Mutational analysis of an antibody Fv designed against a DRTGG domain-containing protein

The site on this DRTGG domain-containing protein from Bacillota places aromatic and aliphatic side chains among charged groups and exposed backbone. A binder must cover the nonpolar surface while compensating the neighbouring polar groups for the water it displaces. All structures and effects on binding described here come from computation rather than experiment.

Target sequence: MVVNDLITILKGRCIASDSKINREIQYVFCCDTLKVVDDKASSDYAWVNSNVDKTSIDLAVKKSLSCIVIPYDITIEEDVIKYAEQNEIPIVSTGYCSYKVCSKIYEAFKERT

Starting Fv sequence: VH: EVKLVESGGGLVQPGGSLSLSCAASGFTFSDYAMTWVRQPPGKALEWLALIGNEEEGGTTEYSASVKGRFTISRDNSQSILYLQMNALRAEDSATYYCTRSKTESTGIDYWGQGTTLTVSS VL: DIQMTQSPASLSVSVGETVTITCRATKNVWSSLAWYQQKQGRSPQLLVYAASTLKDGVPSRFSGSGSGTQFSLRINSLQSEDFGNYYCQHNLGGQRTFGGGTKLEIK

In silico complex, binder last:
């Protein structure tokens, strides 16, 4: 599964680094606590984060994450989008809430529905 | 250097049982999903079972051909993968490979050398 | 289980030719597909993962493409070391069914 698959699953859009949507997704991590992400997230994770800022981008680079997923159609500042583009971190935006994001991705991975 | 070394293959009668093991080294074993794949002589590869990494909770999946007869397990403290095989049949004769994937949803990035099981009547 | 249908079953070709191997899934597997090469008497080795990403160290003459239910492996300018067996495998949801394989032989 790659970042581009998440765009389809989540009826979303890529708002940064759309040249990198073929990156593999190995796991999905849903947590807004930066210390927990720093301690527990690993390379090629997709990060569901509702509070994206430049610090989030720095952490995604540090952990070699595949992308950030923004739920609730939350808008972020233009300079954060440009920062993500400069650091080659894809950002996927969706109207789904965090619960629905996780459940939709889980269902697609398991083929149980 | 990543290494996967299978052992426990041999000759068994139909209906018998056998346990395979795979010693893993050169990586953090608990970070990886592990699988068993077999190949009968001159035939295609067949996936048998998967066990998830520690983050995935060590969840297991089985192919329909072995579900109920085979059990995959792991010992993360010793870095050993196991396959318990019961009710063995002639069609279970194959080379058995231990394999590694980063997660349950990613491809196999390393293969062992294999161990050979023969089930003969 | 999701089944993979791989074709052709065998090819007889010359060095320098271009070949394409195809793989079809019975259900949408998204981009969760890998390609492996197995030389005679050896364990398989990963060539392509996530449908189109080459594993590090794999020559650029190999390329994977496709998504959903249809996938291809292309080998440009075939070399003598490329002969052997090729397998596709999906890896969606913990399942990992293989295609039937393609034997690539020297003509």
């Amino acid at each position: 599964m790659v970042v581009n698959d998440l765009i389809t699953i989540l009826k979303g859009r890529c708002i940064a680094s759309d040249s990198k949507i073929n990156r593999e997704i190995q796991y999905v991590f849903c947590c807004d606590t930066l210390k927990v992400v720093d301690d527990k997230a690993s390379s090629d994770y997709a990060w569901v984060n509702s509070n994206v800022d430049k610090t989030s981008i720095d952490l995604a680079v540090k952990k070699s994450l595949s992308c950030i997923v923004i739920p609730y159609d939350i808008t972020i500042e233009e300079d954060v989008i440009k920062y993500a583009e400069q650091n080659e971190i894809p950002i996927v935006s969706t109207g789904y809430c965090s619960y629905k994001v996780c459940s939709k991705i889980y269902e697609a991975f398991k083929e149980r529905t | 250097e990543v290494k996967l070394v299978e052992s426990g293959g041999g000759l068994v009668q139909p209906g018998g049982s056998l346990s395979l093991s795979c010693a893993a080294s050169g990586f953090t074993f608990s970070d990886y999903a592990m699988t068993w794949v077999r190949q009968p002589p001159g035939k295609a590869l067949e996936w048998l079972a998967l066990i998830g990494n520690e983050e995935e909770g060590g969840t297991t999946e089985y192919s329909a051909s072995v579900k109920g007869r085979f059990t995959i397990s792991r010992d993360n403290s010793q870095s050993i993968l196991y396959l318990q095989m019961n009710a063995l049949r002639a069609e279970d004769s194959a080379t058995y490979y231990c394999t590694r994937s980063k997660t349950e949803s990613t491809g196999i990035d390393y293969w062992g050398q294999g161990t050979t099981l023969t089930v003969s009547s | 289980d999701i089944q993979m249908t791989q074709s052709p079953a065998s090819l007889s070709v010359s060095v320098g030719e271009t070949v394409t191997i195809t793989c079809r899934a019975t259900k949408n597997v998204w981009s969760s597909l890998a390609w492996y090469q197995q030389k005679q008497g050896r364990s398989p080795q990963l060539l392509v993962y996530a449908a189109s990403t080459l594993k590090d160290g794999v020559p650029s003459r190999f390329s994977g493409s496709g998504s959903g239910t249809q996938f291809s492996l292309r080998i440009n300018s075939l070399q003598s070391e490329d002969f052997g067996n090729y397998y596709c495998q999906h890896n969606l949801g913990g399942q990992r069914t293989f295609g039937g394989g393609t034997k690539l032989e020297i003509k």

Binder residues are labelled heavy or light and are numbered sequentially along each chain. Each candidate is made from, and compared with, the parent sequence, meaning the best design up to that point.

1. Heavy Ser105→Phe/Thr106→Ser is predicted to be advantageous. In CDR-H3, heavy Ser105 lies against target Phe109, whereas the phenylalanine reaches both Phe109 and Lys110. Heavy position 106 stays against target Gln26, and heavy Lys102 gains a hydrogen bond to target Ser42. The added ring plausibly buries more nonpolar surface, although the two mutations are not separated. Both enter the parent sequence.

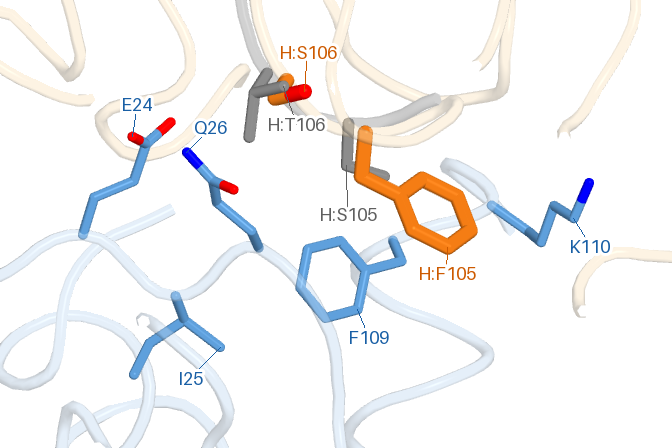
Heavy Ser105→Phe/Thr106→Ser near target Gln26, Phe109 and Lys110, with old side chains gray, new ones orange and target residues blue. Dashes in these pictures mark polar contacts in a single prediction; the discussion ignores those that don't recur across predictions.

2. Heavy Glu55→Arg/Glu56→Ser with light Ser52→Met/Leu92→Tyr is predicted to bind worse. Heavy Arg55 and light Tyr92 add hydrogen bonds, but shortening heavy Glu56 in CDR-H2 removes its contact with target Tyr27. Heavy Thr103 also loses Tyr27 and its bond to the target Gln26 backbone. These losses may outweigh the new polar contacts, and the parent sequence is retained.

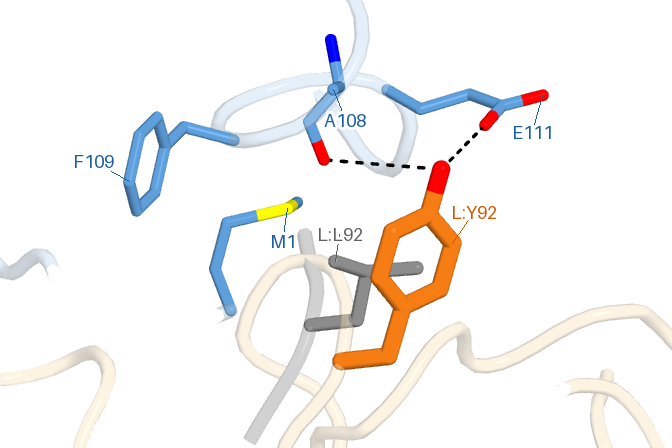
Light Leu92→Tyr with target Met1, Ala108, Phe109 and Glu111.

3. Heavy Glu55→Phe/Glu104→Pro/Gly107→Lys is predicted to bind better. Heavy position 55 exchanges a hydrogen bond to target Tyr45 for packing against target Tyr27 and Phe29. In CDR-H3, the proline gives up a salt bridge to target Lys110, while the lysine forms one with target Glu24, where glycine had no lasting contact. The aromatic packing and new ion pair may together repay the loss. All three mutations are carried forward.

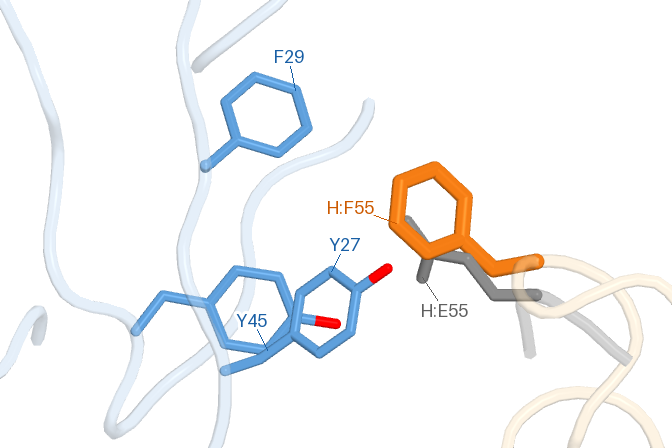
Heavy Glu55→Phe with target Tyr27, Phe29 and Tyr45.

4. Heavy Ile108→Ser with light Asn91→His/Leu92→Lys/Gln95→Ser is predicted to be advantageous. In CDR-L3, Ser95 hydrogen-bonds to target Glu111, which the glutamine only grazed, and light Gly93 gains a backbone bond to the same residue. Light Lys92 rests on target Phe109 as the leucine did. The other two positions make no stable target contact before or after. A closer fit of CDR-L3 is a likely explanation, and this candidate becomes the parent sequence.

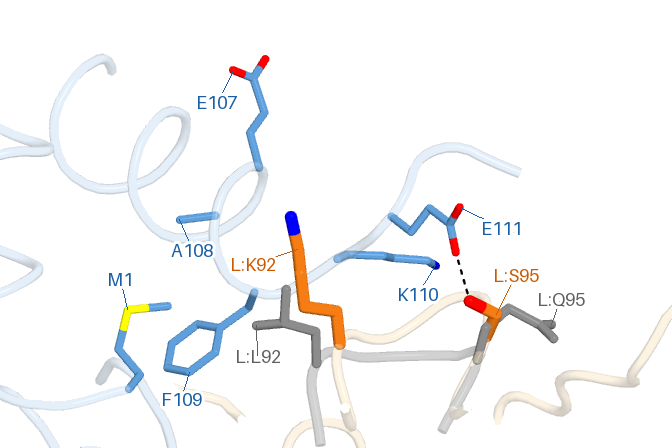
Light Leu92→Lys/Gln95→Ser beside target Met1 and the segment from Glu107 to Glu111.

5. Heavy Lys102→Thr with light Ser32→Trp/Tyr49→Arg is predicted to be severely damaging and is discarded. No reliable binding geometry emerges, so only the former contacts can be interpreted. Heavy Lys102 hydrogen-bonds to target Ser42 and Ser43, light Ser32 bonds to the target Met1 backbone, and light Tyr49 lies against target Glu24. Threonine probably lacks the lysine's reach, and tryptophan may crowd the target's amino terminus.

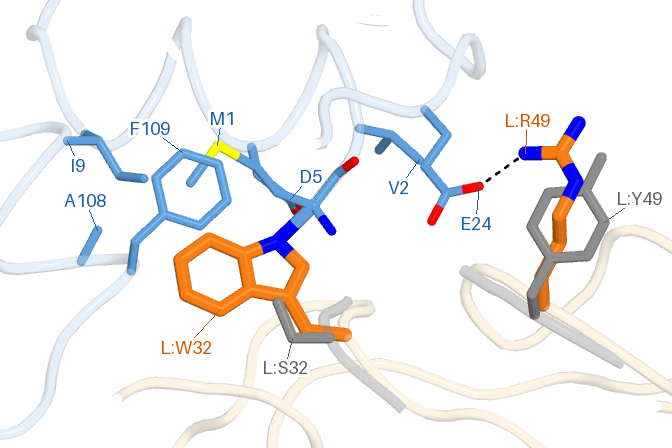
Light Ser32→Trp/Tyr49→Arg with target residues including Met1, Val2 and Glu24.

6. Heavy Phe55→Ile/Lys107→Arg with light Tyr49→Phe/Gly94→Tyr is predicted to bind much worse and is not kept. Heavy Arg107 and light Phe49 preserve the contacts with target Glu24, and heavy Ile55 meets target Tyr27. Light Tyr94 finds no lasting partner, whereas the glycine skimmed target Lys110 and Glu111. The salt bridge from heavy Glu61 to target Lys110 disappears, as does the packing of light Lys92 against target Phe109, suggesting that added bulk disturbs the surroundings of CDR-L3.

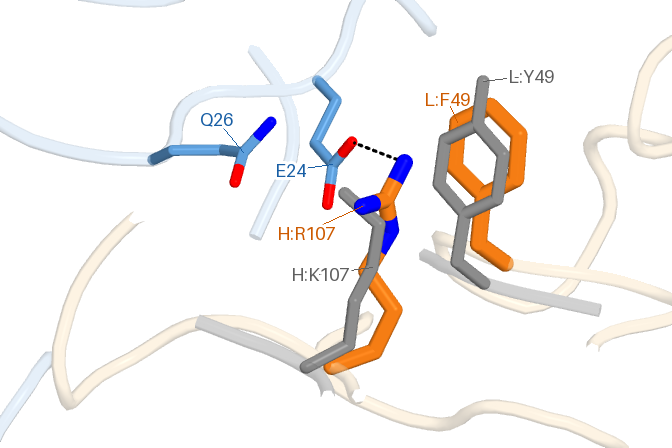
Heavy Lys107→Arg and light Tyr49→Phe with target Glu24 and Gln26.

7. For heavy Phe105→Thr with light Trp30→Val/Ser31→Tyr, the prediction is much worse binding, and the parent sequence stands. The complex cannot be modelled with confidence. In the parent sequence, heavy Phe105 contacts target Tyr27, Tyr106 and Phe109, while light Trp30 in CDR-L1 covers target Asp5, Thr8, Ile9 and Ala108. Smaller residues would cover less of both patches, and tyrosine could disrupt the hydrogen bonds from light Ser31 to target Met1, Val2 and Asp5.

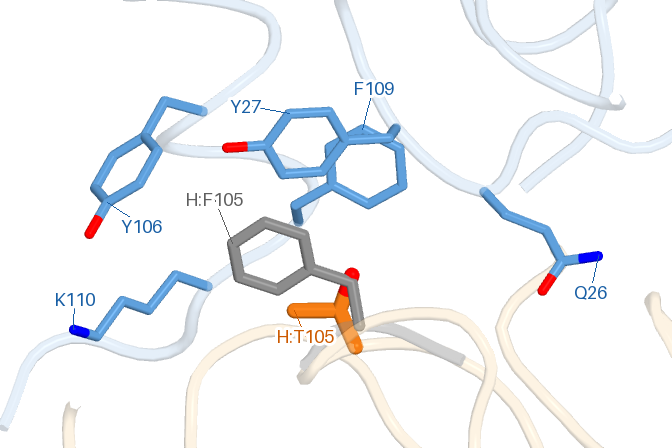
Heavy Phe105→Thr superimposed on the parent complex, with target Tyr27, Tyr106 and Phe109.

8. Heavy Phe55→Pro with light Trp30→Phe/Lys92→Phe is predicted to be strongly damaging and is set aside. Its placement on the target is uncertain. Phenylalanine may be too small to span the helical surface under light Trp30, or may fit target Phe109 less readily than the flexible light Lys92. Heavy Phe55 only brushes target Tyr45 in the parent sequence, but proline could reshape its loop.

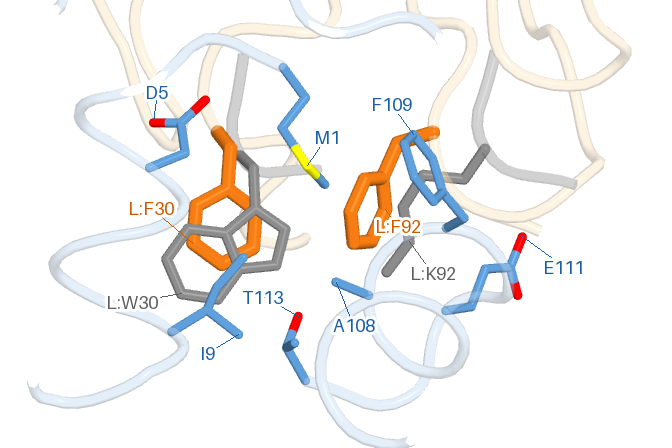
Light Trp30→Phe/Lys92→Phe with target residues including Asp5, Ile9, Ala108 and Phe109.

9. Heavy Phe55→Met/Thr103→Tyr with light Lys92→Trp is predicted to bind far worse and is dropped. Heavy Tyr103 bonds to target Ser43 and Asp44 in place of the Gln26 backbone. Light Trp92 leaves target Phe109 for Met1, Ala108 and Arg112, and heavy Met55 has no stable partner. The binder shifts, separating heavy Glu56 from target Tyr27 and heavy Glu61 from target Lys110. The larger rings appear to make new contacts at the expense of established ones.

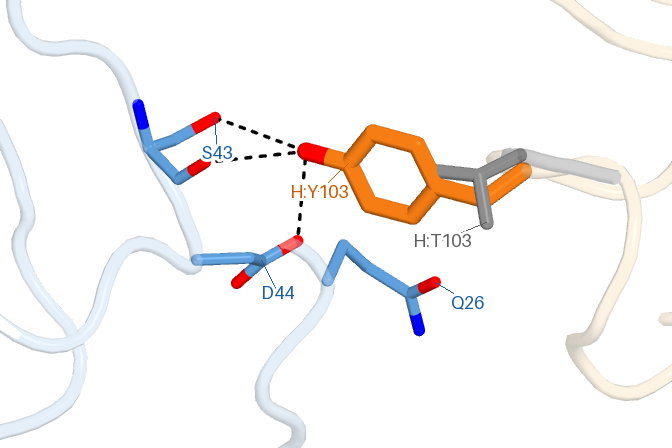
Heavy Thr103→Tyr with target Gln26, Ser43 and Asp44, the parent binder being superimposed on the candidate's complex.

10. Heavy Phe55→Pro with light Lys92→Phe/Gly94→Leu is predicted to be highly damaging, leaving the parent sequence unchanged. There is no dependable model of the new contacts. Leucine could crowd the approach of light Gly94 to target Lys110 and Glu111, consistent with candidate 6. However, the other two mutations also occur in candidate 8 and could account for the result themselves.

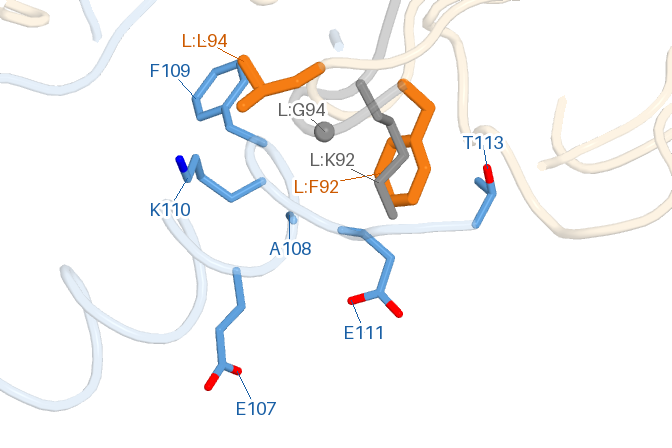
Light Lys92→Phe/Gly94→Leu with target residues including Phe109, Lys110 and Glu111.

11. The candidate carrying heavy Phe55→Tyr/Glu56→Ile/Thr103→Ala and light Ser32→Tyr is predicted to bind much worse and is rejected. Its binding orientation is unresolved. Isoleucine cannot reproduce the hydrogen bond from heavy Glu56 to target Tyr27, and alanine offers less surface to target Gln26 and Tyr27 than heavy Thr103. Tyrosine may also be too large where light Ser32 meets target Met1.

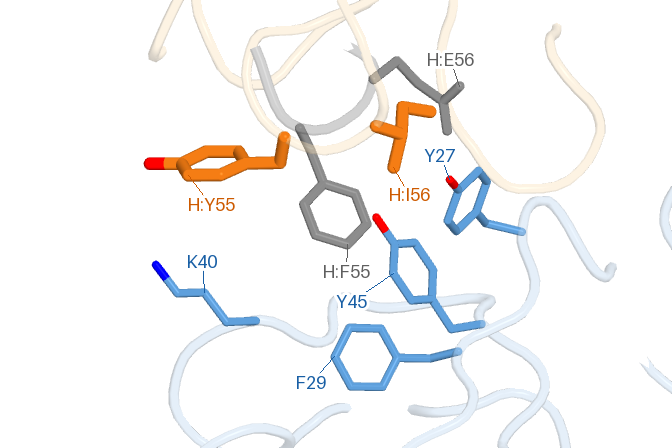
Heavy Phe55→Tyr/Glu56→Ile overlaid on the parent complex, with target Tyr27, Phe29, Lys40 and Tyr45.

12. Heavy Glu56→Gly with light Tyr49→Glu is predicted to be severely damaging, and neither mutation is adopted. Glycine abandons both the hydrogen bond and the packing with target Tyr27. At light framework position 49, a carboxylate replaces the ring lying against target Glu24, bringing like charges together. Light Lys92 also loses target Phe109. Repulsion and lost contacts probably both contribute.

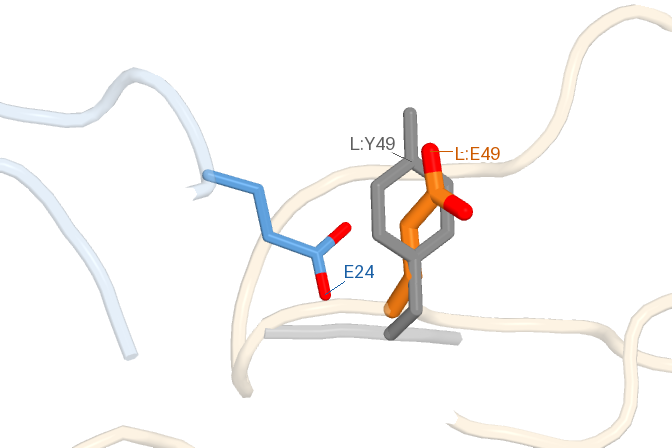
Light Tyr49→Glu beside target Glu24.

13. With heavy Phe55→Tyr/Glu56→Leu and light Ser31→Asp/Gly93→Ala, predicted binding is far worse, and the parent sequence is kept. No trustworthy complex is obtained. Aspartate would put a negative charge where light Ser31 bonds to target Asp5. A methyl group at light position 93 could disturb its backbone bonds to target Phe109 and Glu111, and heavy Leu56 has no polar side chain to offer target Tyr27.

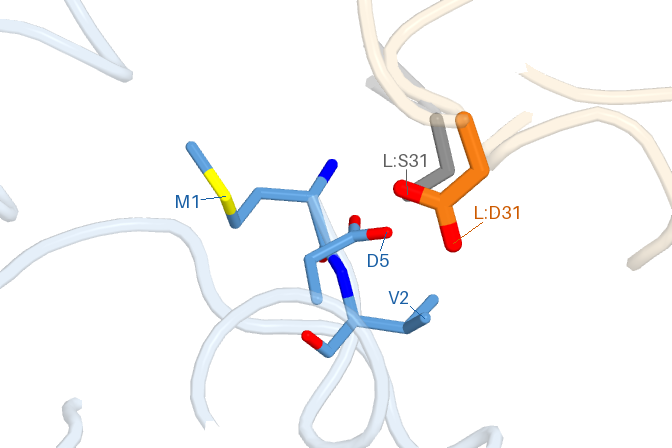
Light Ser31→Asp placed on the parent complex, with target Met1, Val2 and Asp5.

14. Heavy Phe55→Leu/Phe105→Gly with light Ala50→Arg/Ser95→Thr is predicted to be strongly damaging and is not carried forward. The interface is too uncertain to describe. Glycine removes the ring that joins target Tyr27, Tyr106 and Phe109, a plausible major cost. Arginine complements target Glu24 in charge but may not fit the space of light Ala50, and threonine could alter the bond from light position 95 to target Glu111.

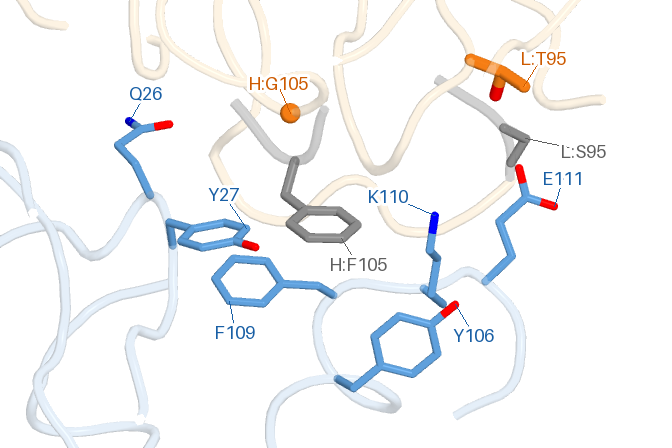
Heavy Phe105→Gly and light Ser95→Thr with target residues including Tyr27, Tyr106, Phe109 and Glu111.

15. Light Ser32→Ala/Ser95→Gly is predicted to bind worse, so both serines remain. Each mutation deletes a hydroxyl group, and the hydrogen bonds to the target Met1 backbone and target Glu111 are lost. Heavy Glu61 and Tyr62 gain polar contacts with target Arg112, apparently without compensating. Because no bulk is added, the result suggests that at least one of these serine bonds matters.

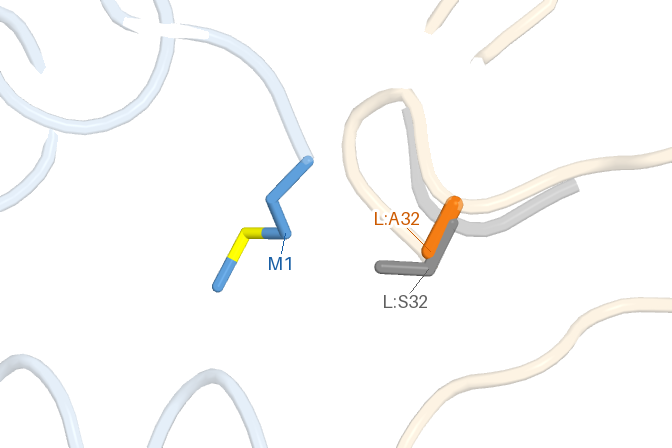
Light Ser32→Ala beside target Met1.

16. Heavy Phe55→Ile/Phe105→Ile with light His91→Asn/Lys92→Leu is predicted to be damaging and does not replace the parent sequence. Heavy Ile105 touches target Gln26 and Phe109 but misses Tyr27 and Tyr106, while heavy position 55 remains peripheral. The light mutations restore starting residues, with Leu92 still against target Phe109. Reduced coverage of the target's aromatic cluster is a reasonable explanation, although the reversions may contribute.

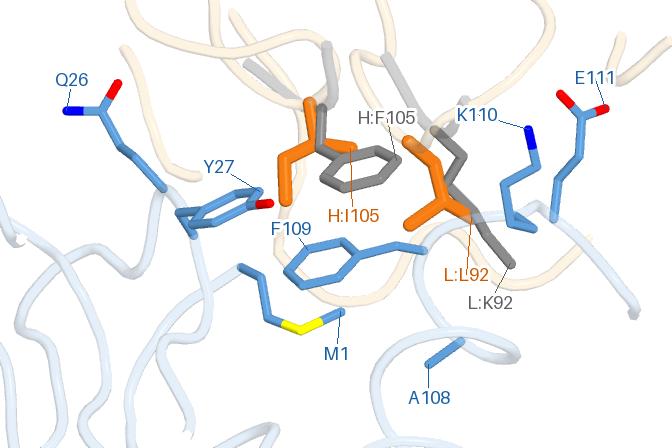
Heavy Phe105→Ile and light Lys92→Leu with target residues including Gln26, Tyr27 and Phe109.

Candidate 4 is the best design overall. It is predicted to bind far better than the starting Fv, and its interface is modelled with confidence. It carries heavy Glu55→Phe/Glu104→Pro/Ser105→Phe/Thr106→Ser/Gly107→Lys/Ile108→Ser and light Asn91→His/Leu92→Lys/Gln95→Ser.

Final Fv sequence: VH: EVKLVESGGGLVQPGGSLSLSCAASGFTFSDYAMTWVRQPPGKALEWLALIGNEFEGGTTEYSASVKGRFTISRDNSQSILYLQMNALRAEDSATYYCTRSKTPFSKSDYWGQGTTLTVSS VL: DIQMTQSPASLSVSVGETVTITCRATKNVWSSLAWYQQKQGRSPQLLVYAASTLKDGVPSRFSGSGSGTQFSLRINSLQSEDFGNYYCQHHKGGSRTFGGGTKLEIK

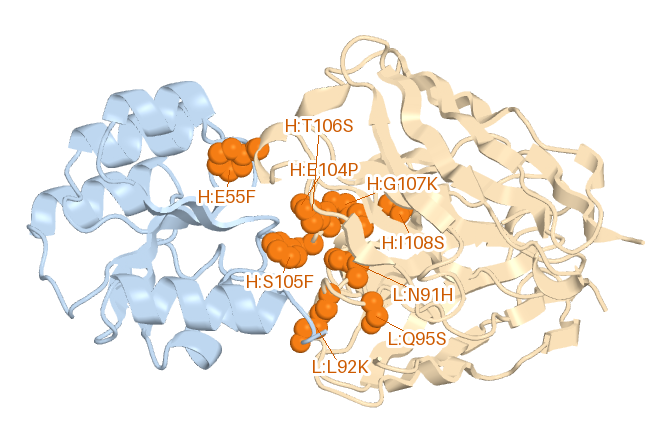
The whole final complex, with the target pale blue, the binder pale orange and side chains that differ from the start as orange spheres.

Every candidate combines mutations, so preferences at single positions are inferences. On the heavy chain, the predictions favor an aromatic ring at position 105 against target Tyr27, Tyr106 and Phe109, surrounded by matched polar groups. These are heavy Glu56 for target Tyr27, a long donor at 102 for target Ser42 and Ser43, and small hydroxyl residues at 103 and 106 for target Gln26. A positive charge at heavy 107 pairs with target Glu24, and heavy Glu61 with target Lys110.

On the light chain, the predictions favor tryptophan at 30 over the helical surface, serines at 31 and 32 for the target's amino terminus, and uncharged Tyr49 and Ala50 beside target Glu24. CDR-L3 fares best with a nonaromatic side chain at 92, glycines at 93 and 94, and serine at 95 for target Glu111. They disfavor shrinking heavy Phe105 or light Trp30, replacing heavy Glu56, placing acids beside target Asp5 or Glu24, and introducing large rings at heavy 103 or light 32, 92 and 94, even when those rings make new contacts.